Substitutions in an antibody Fv modelled against a bacterial 2-hydroxyacid dehydrogenase domain

A helical lysine, surrounded by residues from two light-chain loops, was the most distinctive feature of the site. It belonged to the target, a bacterial D-isomer specific 2-hydroxyacid dehydrogenase catalytic domain-containing protein. All structures and changes in binding described here came from computation, and none was measured.

Target sequence: MELYFADAIGPDYVEVLESQGHRCVVATTGTKKDLSQHLATAEVLIVRSTSVTREMIEAAPQLGLIVRAGAGTDTIDVDAASEYGIYVATCQAKTLWLLPS

Starting Fv: VH: EVQLQESGPSLVKPSQTLSLTCSVTGDSITSDIWSWIRKFPGNKLEYMGYINSRGGTYYHPSLKSRISITRDTSKNQYYLQLNSVTTEDTATYYCARQGFDYWGQGTSVTVSS VL: DIVLTQSPATLSVTPGDSVSLSCRASQSLDHYLHWYQQKSHESPRLLIKYAKLRASGIPSRFSGSGSGTDFTLSINSVETEDFGMYFCQQSEDLPLTFGGGTKLEIK

Modelled complex:
Amino acid sequence: MELYFADAIGPDYVEVLESQGHRCVVATTGTKKDLSQHLATAEVLIVRSTSVTREMIEAAPQLGLIVRAGAGTDTIDVDAASEYGIYVATCQAKTLWLLPS
Amino acid sequence: EVQLQESGPSLVKPSQTLSLTCSVTGDSITSDIWSWIRKFPGNKLEYMGYINSRGGTYYHPSLKSRISITRDTSKNQYYLQLNSVTTEDTATYYCARQGFDYWGQGTSVTVSS
Amino acid sequence: DIVLTQSPATLSVTPGDSVSLSCRASQSLDHYLHWYQQKSHESPRLLIKYAKLRASGIPSRFSGSGSGTDFTLSINSVETEDFGMYFCQQSEDLPLTFGGGTKLEIK
């Protein structure tokens, strides 16, 4: 699976996910220009403090899952996610390597 | 709660190096992008650059020859060095987390003979 | 660099007035435009992110609108604590840039 980390969450989780055959890309600049390159192909979007707007969801045609490393989904447009058939989950960072392969 | 605090000298002489520290509590500096921003007299804000979670840096093109941003992950601190300062570098310097939801209090730096 | 032009430079109002502050960009930002308040001797405070989303703890009298190149911050019924500087900032591309600011002052 192709995972885009809009926020960095410990390098250990990226290493584990890549060892399971996933492709992980971590944000370098956090700008629209950086984000838009990766949203076009991302299947999973990983956030912590970064907001996920309706416009971002509309720009991510392959996106099936948004995971927030933290409590609640207040930074995510869950109505937009539902309209586009995208699952939204929350978790502690230590459980990220359990994503389906 | 995330807190950032700038520290360093308030007065630097022209041609010297300005060195500032941002101390971060409540978050790890390896988990985000961390920036330096300055505000000149007259209320002009300038983005100076960042250090990201992997230690990669970006510098504003106008500063690239003189600026360095580094970190010490064991101290949870990141740093600004600005070489060859002039009076035009007189400003309040801020550290901030990506998204700019958390800022330090700011430290006023005067460059004067 | 992307230039952000804020207008007016100064806006003098009486508490209770409703006001709008303008930010225009030299190229499309989509919705990657954010608003900050800065009072004297304080750090900037994030008000609005992504053109229209209020940051945590921001009163509902603050709202943002616009997309592309034209953006507006609206304050409905200005309160005394609202006086200060207001800046827009773009995150479309590096370098991140700020507008020149609008000073909101008491009439």

Residues are numbered sequentially along each chain, without an antibody numbering scheme. In the starting model, the light chain met that lysine, target K32, together with its neighbour K33 and a patch comprising target S51, T53, E55 and M56. The heavy chain lay against target T28 and T29 and formed salt bridges with target R48. Each design was compared with the reference, meaning the best design up to that point, initially the starting Fv.

Design 1. Light-chain D30E and S91E, both lengthening a side chain, were together predicted to weaken binding greatly. In the reference, D30 in CDR-L1 formed a salt bridge with target K32, and S91 in CDR-L3 made a backbone hydrogen bond to the same lysine. The variant had no reliable pose, so complementary charge alone was evidently insufficient.

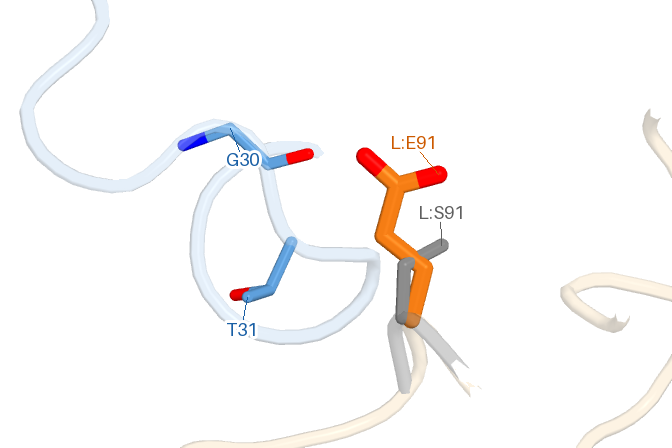
Light-chain S91E overlaid on the reference pose near target G30 and T31, with the old side chain gray, the new one orange and target residues blue. The close-ups each come from a single predicted structure, whose polar contacts are dashed; the text goes by what most predictions agree on, which may be fewer bonds.

Design 2. The combination of light-chain H31F and D93T was far inferior by the score. H31 had hydrogen-bonded to target T53 and rested against T53 and E55, while D93 had paired with target K33. Phenylalanine cannot form that hydrogen bond and threonine has no charge, but the complex could not be modelled with confidence and the two effects were not separable.

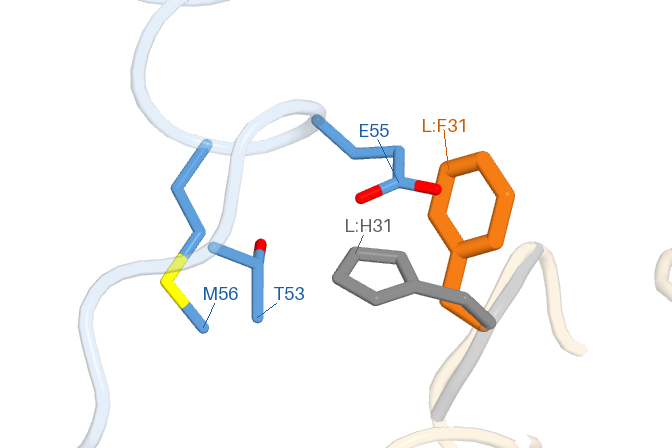
Light-chain H31F overlaid on the reference pose beside target T53, E55 and M56.

Design 3. Light-chain S91D with E92Y was predicted to strengthen binding. D91 kept the backbone hydrogen bond to target K32 and added a salt bridge. Y92 gave up the glutamate's salt bridge but lay against both target K32 and K33, retaining the backbone bond to K33. Light-chain Y50 also gained contact with target K32, whereas light-chain D30 lost it. The pair plausibly suited lysine's two parts, offering a carboxylate to the charged tip and a ring to the hydrocarbon stem. This design became the reference.

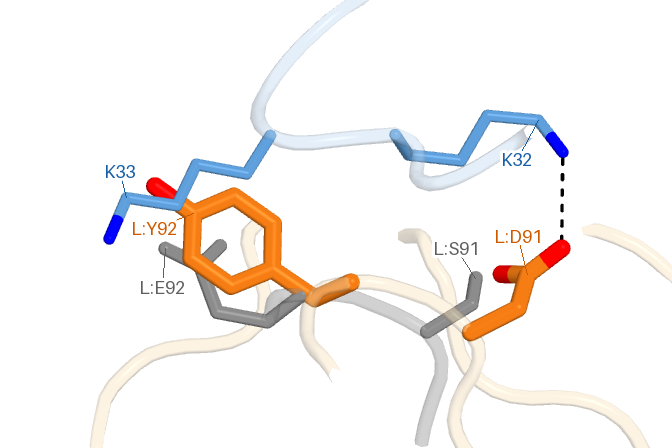
Light-chain E92Y and S91D with target K32 and K33.

Design 4. A large predicted loss of binding followed light-chain H31N and D91S. N31 hydrogen-bonded to target E55 but lacked the histidine's packing and its bond to target T53. S91 kept only the backbone bond to target K32, and light-chain D30 resumed its salt bridge there. Heavy-chain Y50 and N52 also lost their bonds to the target T28 backbone, suggesting that the disturbance spread across the interface.

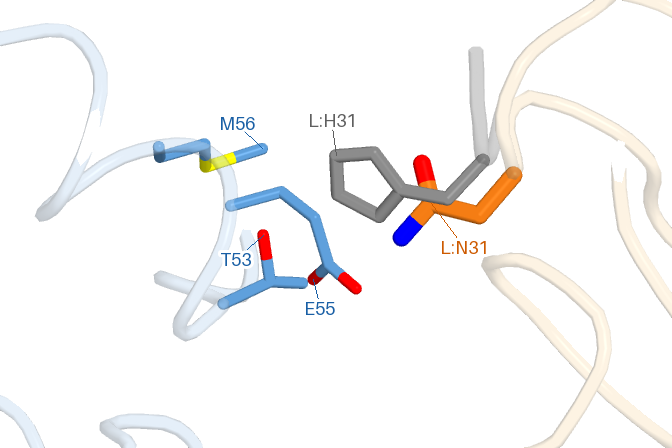
Light-chain H31N with target T53, E55 and M56.

Design 5. Heavy-chain D27F and D32R, both in CDR-H1, gave a design that was much inferior by the score. Each aspartate had formed a salt bridge with target R48, although D32 also sat close to the like-charged target D7. No dependable pose emerged. Removing both acids while bringing a positive charge toward the target arginine was a plausible cause.

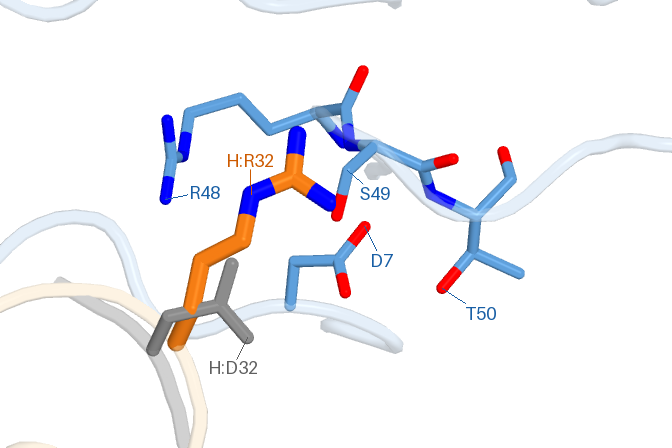
Heavy-chain D32R overlaid on the reference pose near target D7, R48, S49 and T50.

Design 6. On its own, light-chain Y92D was predicted to weaken binding sharply. The tyrosine had covered target K32 and K33, and the aspartate variant could not be placed with confidence. The loss of ring packing probably mattered, and a third consecutive acid, between light-chain D91 and D93, may have crowded the loop with negative charge.

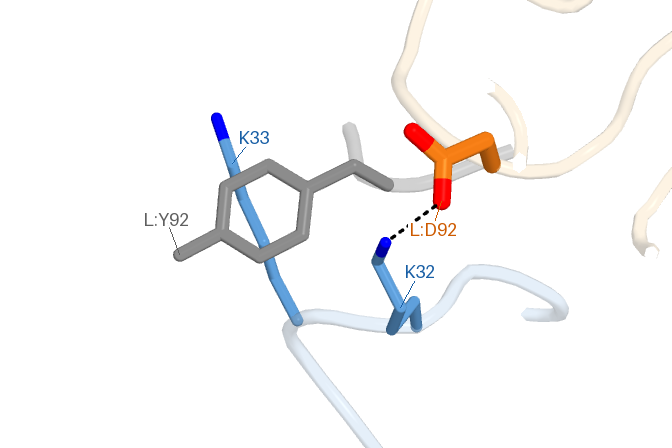
Light-chain Y92D with target K32 and K33.

Design 7. Heavy-chain G99N in CDR-H3 was superior by the score. The glycine had made no persistent contact, whereas the asparagine hydrogen-bonded to target D7, K32, S49 and T50. Neighbouring heavy-chain Q98 gained bonds to target D7 and the A6 backbone. An amide both donates and accepts hydrogen bonds, which probably suited this cluster of acidic, basic and hydroxyl groups. The substitution was carried into the new reference.

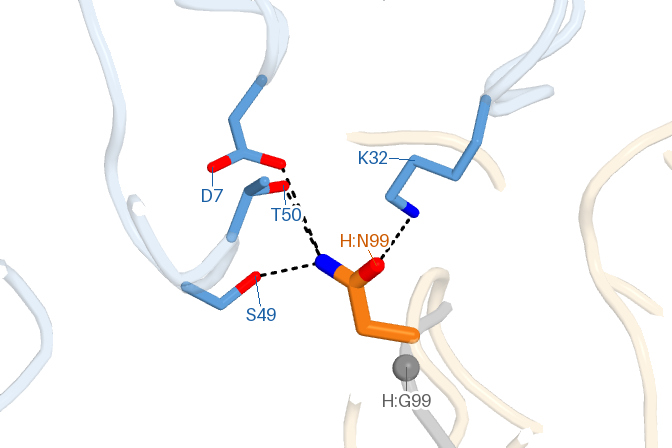
Heavy-chain G99N with target D7, K32, S49 and T50.

Design 8. Predicted binding fell steeply with heavy-chain D27W and light-chain D91W. W27 made no lasting contact in place of the salt bridge to target R48. W91 kept the backbone bond to target K32 but lost the salt bridge and leaned on target T29 instead. The pose shifted, separating heavy-chain D32 from target R48 and pairing heavy-chain R54 with target E18. The new contacts apparently did not compensate for the displaced ones.

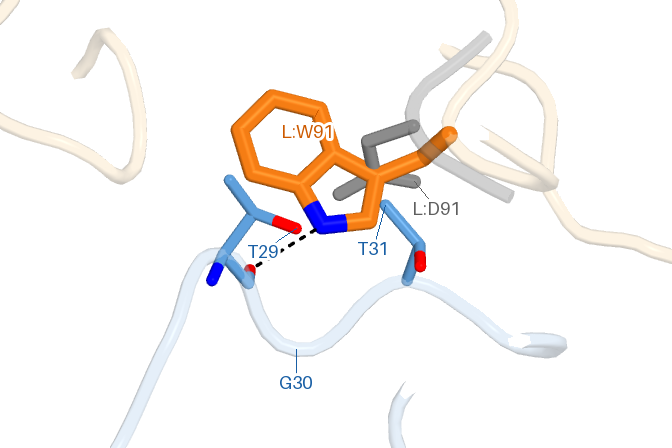
Light-chain D91W near target T29, G30 and T31, with the previous binder overlaid on the new pose.

Design 9. Heavy-chain S31T and D32L were jointly predicted to strengthen binding. S31 had only grazed the target, while T31 packed against target I9 and hydrogen-bonded to R48. L32 surrendered the salt bridge to target R48 but lay against D7 and R48 and made a backbone hydrogen bond with target A8. Closer packing and relief of the repulsion from target D7 may both have contributed. Both substitutions entered the reference.

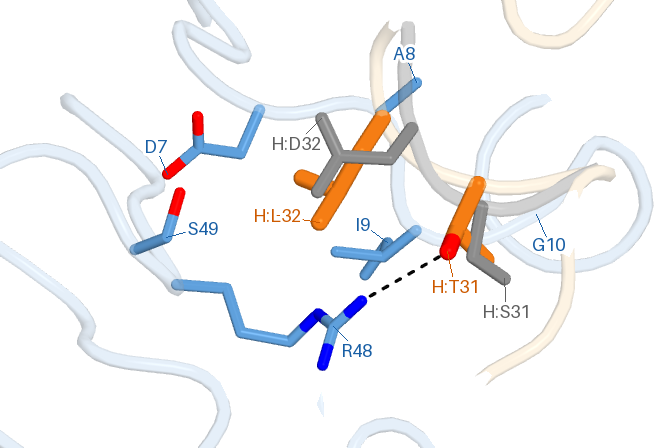
Heavy-chain D32L and S31T with target D7, A8, I9, G10, R48 and S49.

Design 10. Heavy-chain L32R combined with light-chain Y92Q proved far inferior by the score, and no credible pose was obtained. The leucine had packed against target D7 and R48, and the tyrosine against target K32 and K33. An arginine close to target R48 and the removal of the ring were both possible liabilities.

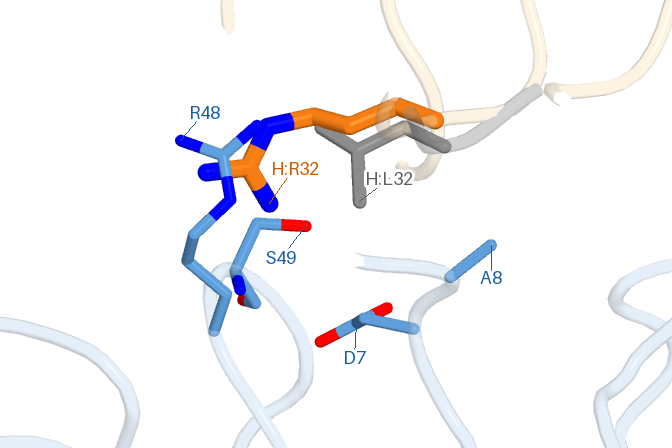
Heavy-chain L32R overlaid on the reference pose near target D7, A8, R48 and S49.

Design 11. With heavy-chain L32Y and light-chain H31N, binding was predicted to be much weaker. The new tyrosine preserved the leucine's contacts and also reached target S49, but heavy-chain T31 and N99 lost their hydrogen bonds to target R48 and K32, respectively. N31 again traded the histidine's contacts for a bond to target E55. As in design 4, light-chain Y32 left target M56, which cast suspicion on H31N without isolating it.

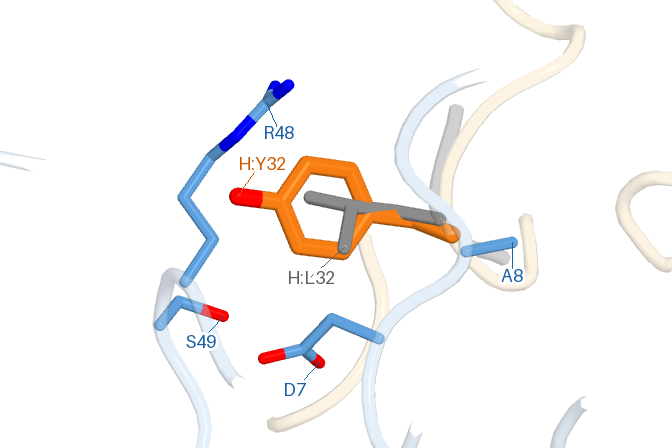
Heavy-chain L32Y with target D7, A8, R48 and S49.

Design 12. The single substitution light-chain D91L was markedly inferior by the score. Leucine kept the backbone bond to target K32 but neither the salt bridge nor the packing. Heavy-chain N99 and light-chain Y50 also lost contact with that lysine. The aspartate may therefore have held the lysine in position for its other partners, which a nonpolar side chain of similar size could not do.

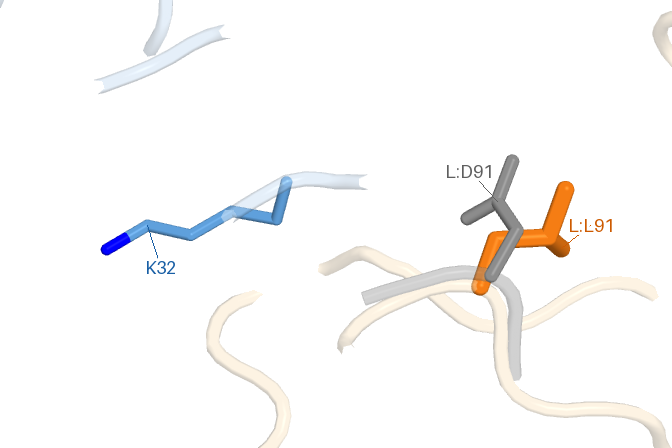
Light-chain D91L with target K32.

Design 13. Heavy-chain D101Q left predicted binding essentially unchanged. The CDR-H3 aspartate had only brushed target S49, and the glutamine made no sustained contact, consistent with a peripheral position. The reference was retained.

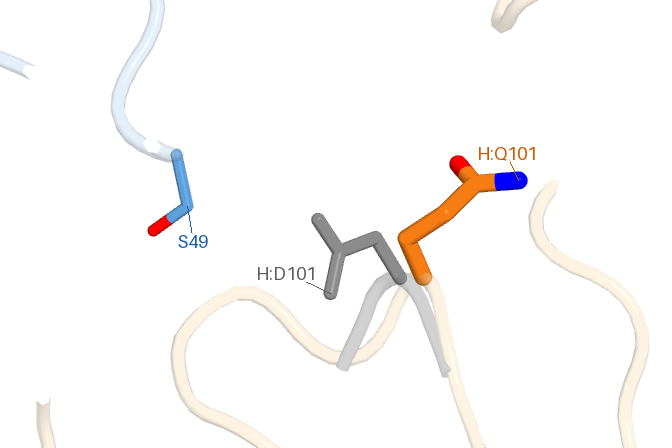
Heavy-chain D101Q with target S49.

Design 14. Pairing heavy-chain N52I with light-chain L94M was predicted to weaken binding severely. N52 in CDR-H2 had hydrogen-bonded to the target T28 backbone, which an isoleucine side chain cannot do. L94 had rested on target T29 and T31. The variant's pose was too uncertain to show which change at this threonine-rich loop was responsible.

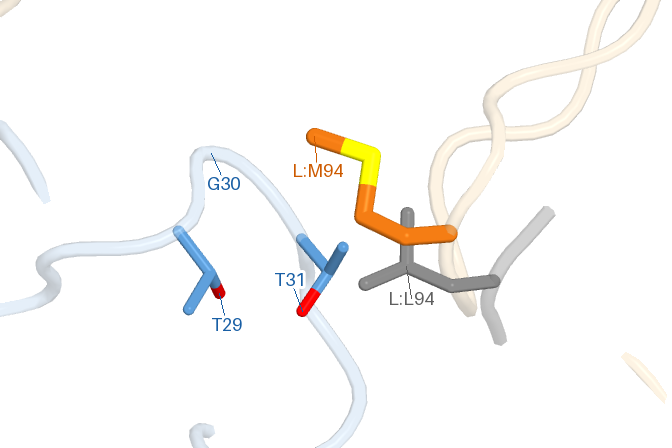
Light-chain L94M with target T29, G30 and T31.

Design 15. Heavy-chain N99G together with light-chain Y92D was far inferior by the score. Glycine removed the hydrogen bonds to target K32, S49 and T50. D92 formed a salt bridge with target K32, but light-chain D91 lost its own, and the tyrosine's packing on both lysines disappeared. The added acid thus appeared to compete with its neighbour for one lysine.

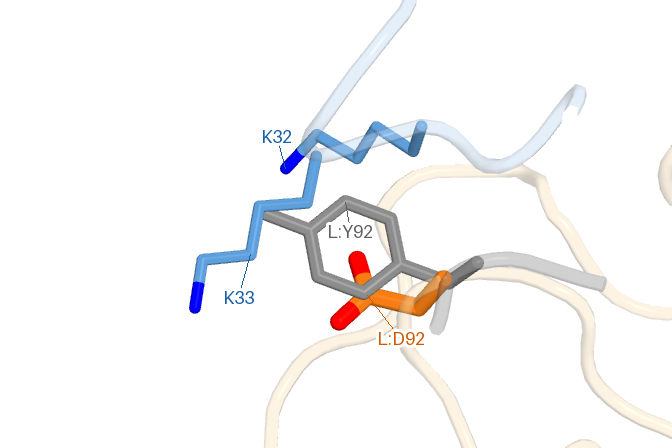
Light-chain Y92D beside target K32 and K33.

Design 16. Light-chain D91S, this time alone, caused a large predicted drop in binding. Serine retained the backbone bond to target K32 without the salt bridge or packing. Heavy-chain N99 lost its bonds to target K32 and S49, and heavy-chain T31 its bond to target R48. Because a small polar residue fared poorly, as leucine had, the carboxylate was probably the important feature.

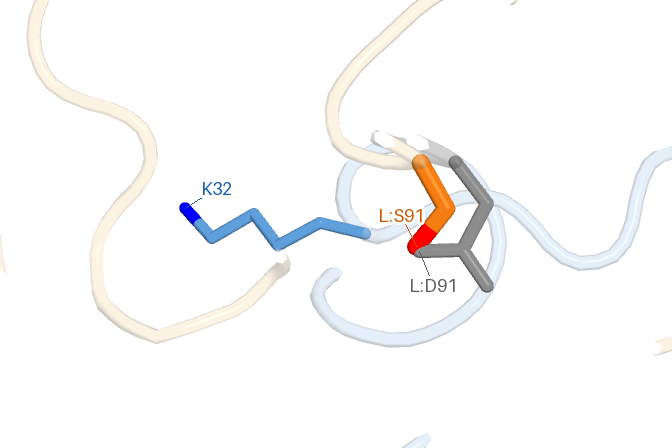
Light-chain D91S with target K32.

Design 17. Heavy-chain D27G and light-chain D91G were predicted to weaken binding substantially. These substitutions removed the side chains that formed salt bridges with target R48 and K32, respectively, and no well-defined pose remained. Lost charge pairing and greater loop flexibility could both have contributed.

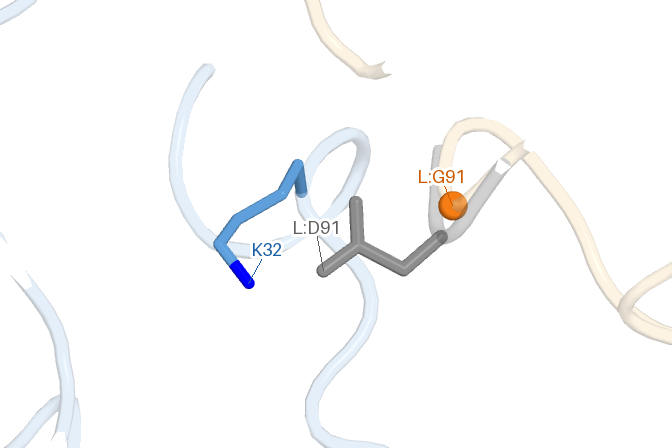
Light-chain D91G overlaid on the reference pose beside target K32.

Design 9 was the best overall. It carried heavy-chain S31T, D32L and G99N with light-chain S91D and E92Y, was far superior to the starting Fv by the score, and had a confidently predicted interface.

Final Fv: VH: EVQLQESGPSLVKPSQTLSLTCSVTGDSITTLIWSWIRKFPGNKLEYMGYINSRGGTYYHPSLKSRISITRDTSKNQYYLQLNSVTTEDTATYYCARQNFDYWGQGTSVTVSS VL: DIVLTQSPATLSVTPGDSVSLSCRASQSLDHYLHWYQQKSHESPRLLIKYAKLRASGIPSRFSGSGSGTDFTLSINSVETEDFGMYFCQQDYDLPLTFGGGTKLEIK

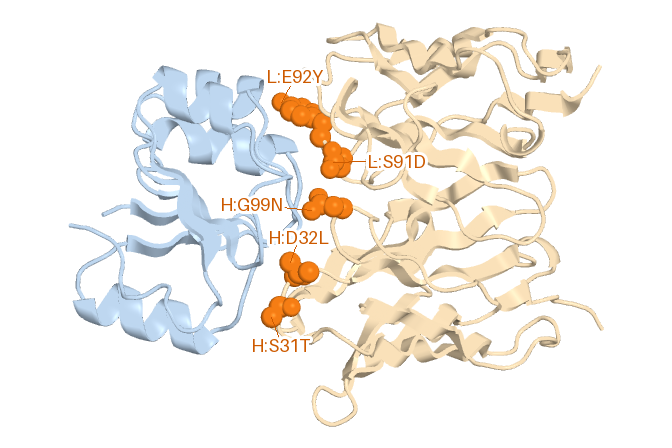
The final complex, with the target pale blue, the binder pale orange and side chains that differ from the start shown as orange spheres.

Taken together, the predictions favored a binder organized around target K32 and K33. The firmest evidence, from single substitutions, supported an aspartate at light-chain 91 to pair with K32, a tyrosine at light-chain 92 to cover both lysines, and an asparagine at heavy-chain 99 to link K32 with target S49 and T50. Near target D7, I9 and R48, the predictions favored heavy-chain threonine 31 and leucine 32 as a pair, offering compact packing and a hydrogen bond without added charge.

Other contacts were altered only in combination, so the case for keeping them was less direct. These were the acids at heavy-chain 27 and light-chain 93 facing target R48 and K33, the light-chain histidine 31 against target T53 and E55, and heavy-chain asparagine 52 with light-chain leucine 94 along target T28 to T31. Heavy-chain 101 appeared to matter little. The predictions disfavored uncharged residues at light-chain 91 and an additional acid at light-chain 92, and, less conclusively, a longer acid at light-chain 91 or an arginine or tyrosine at heavy-chain 32.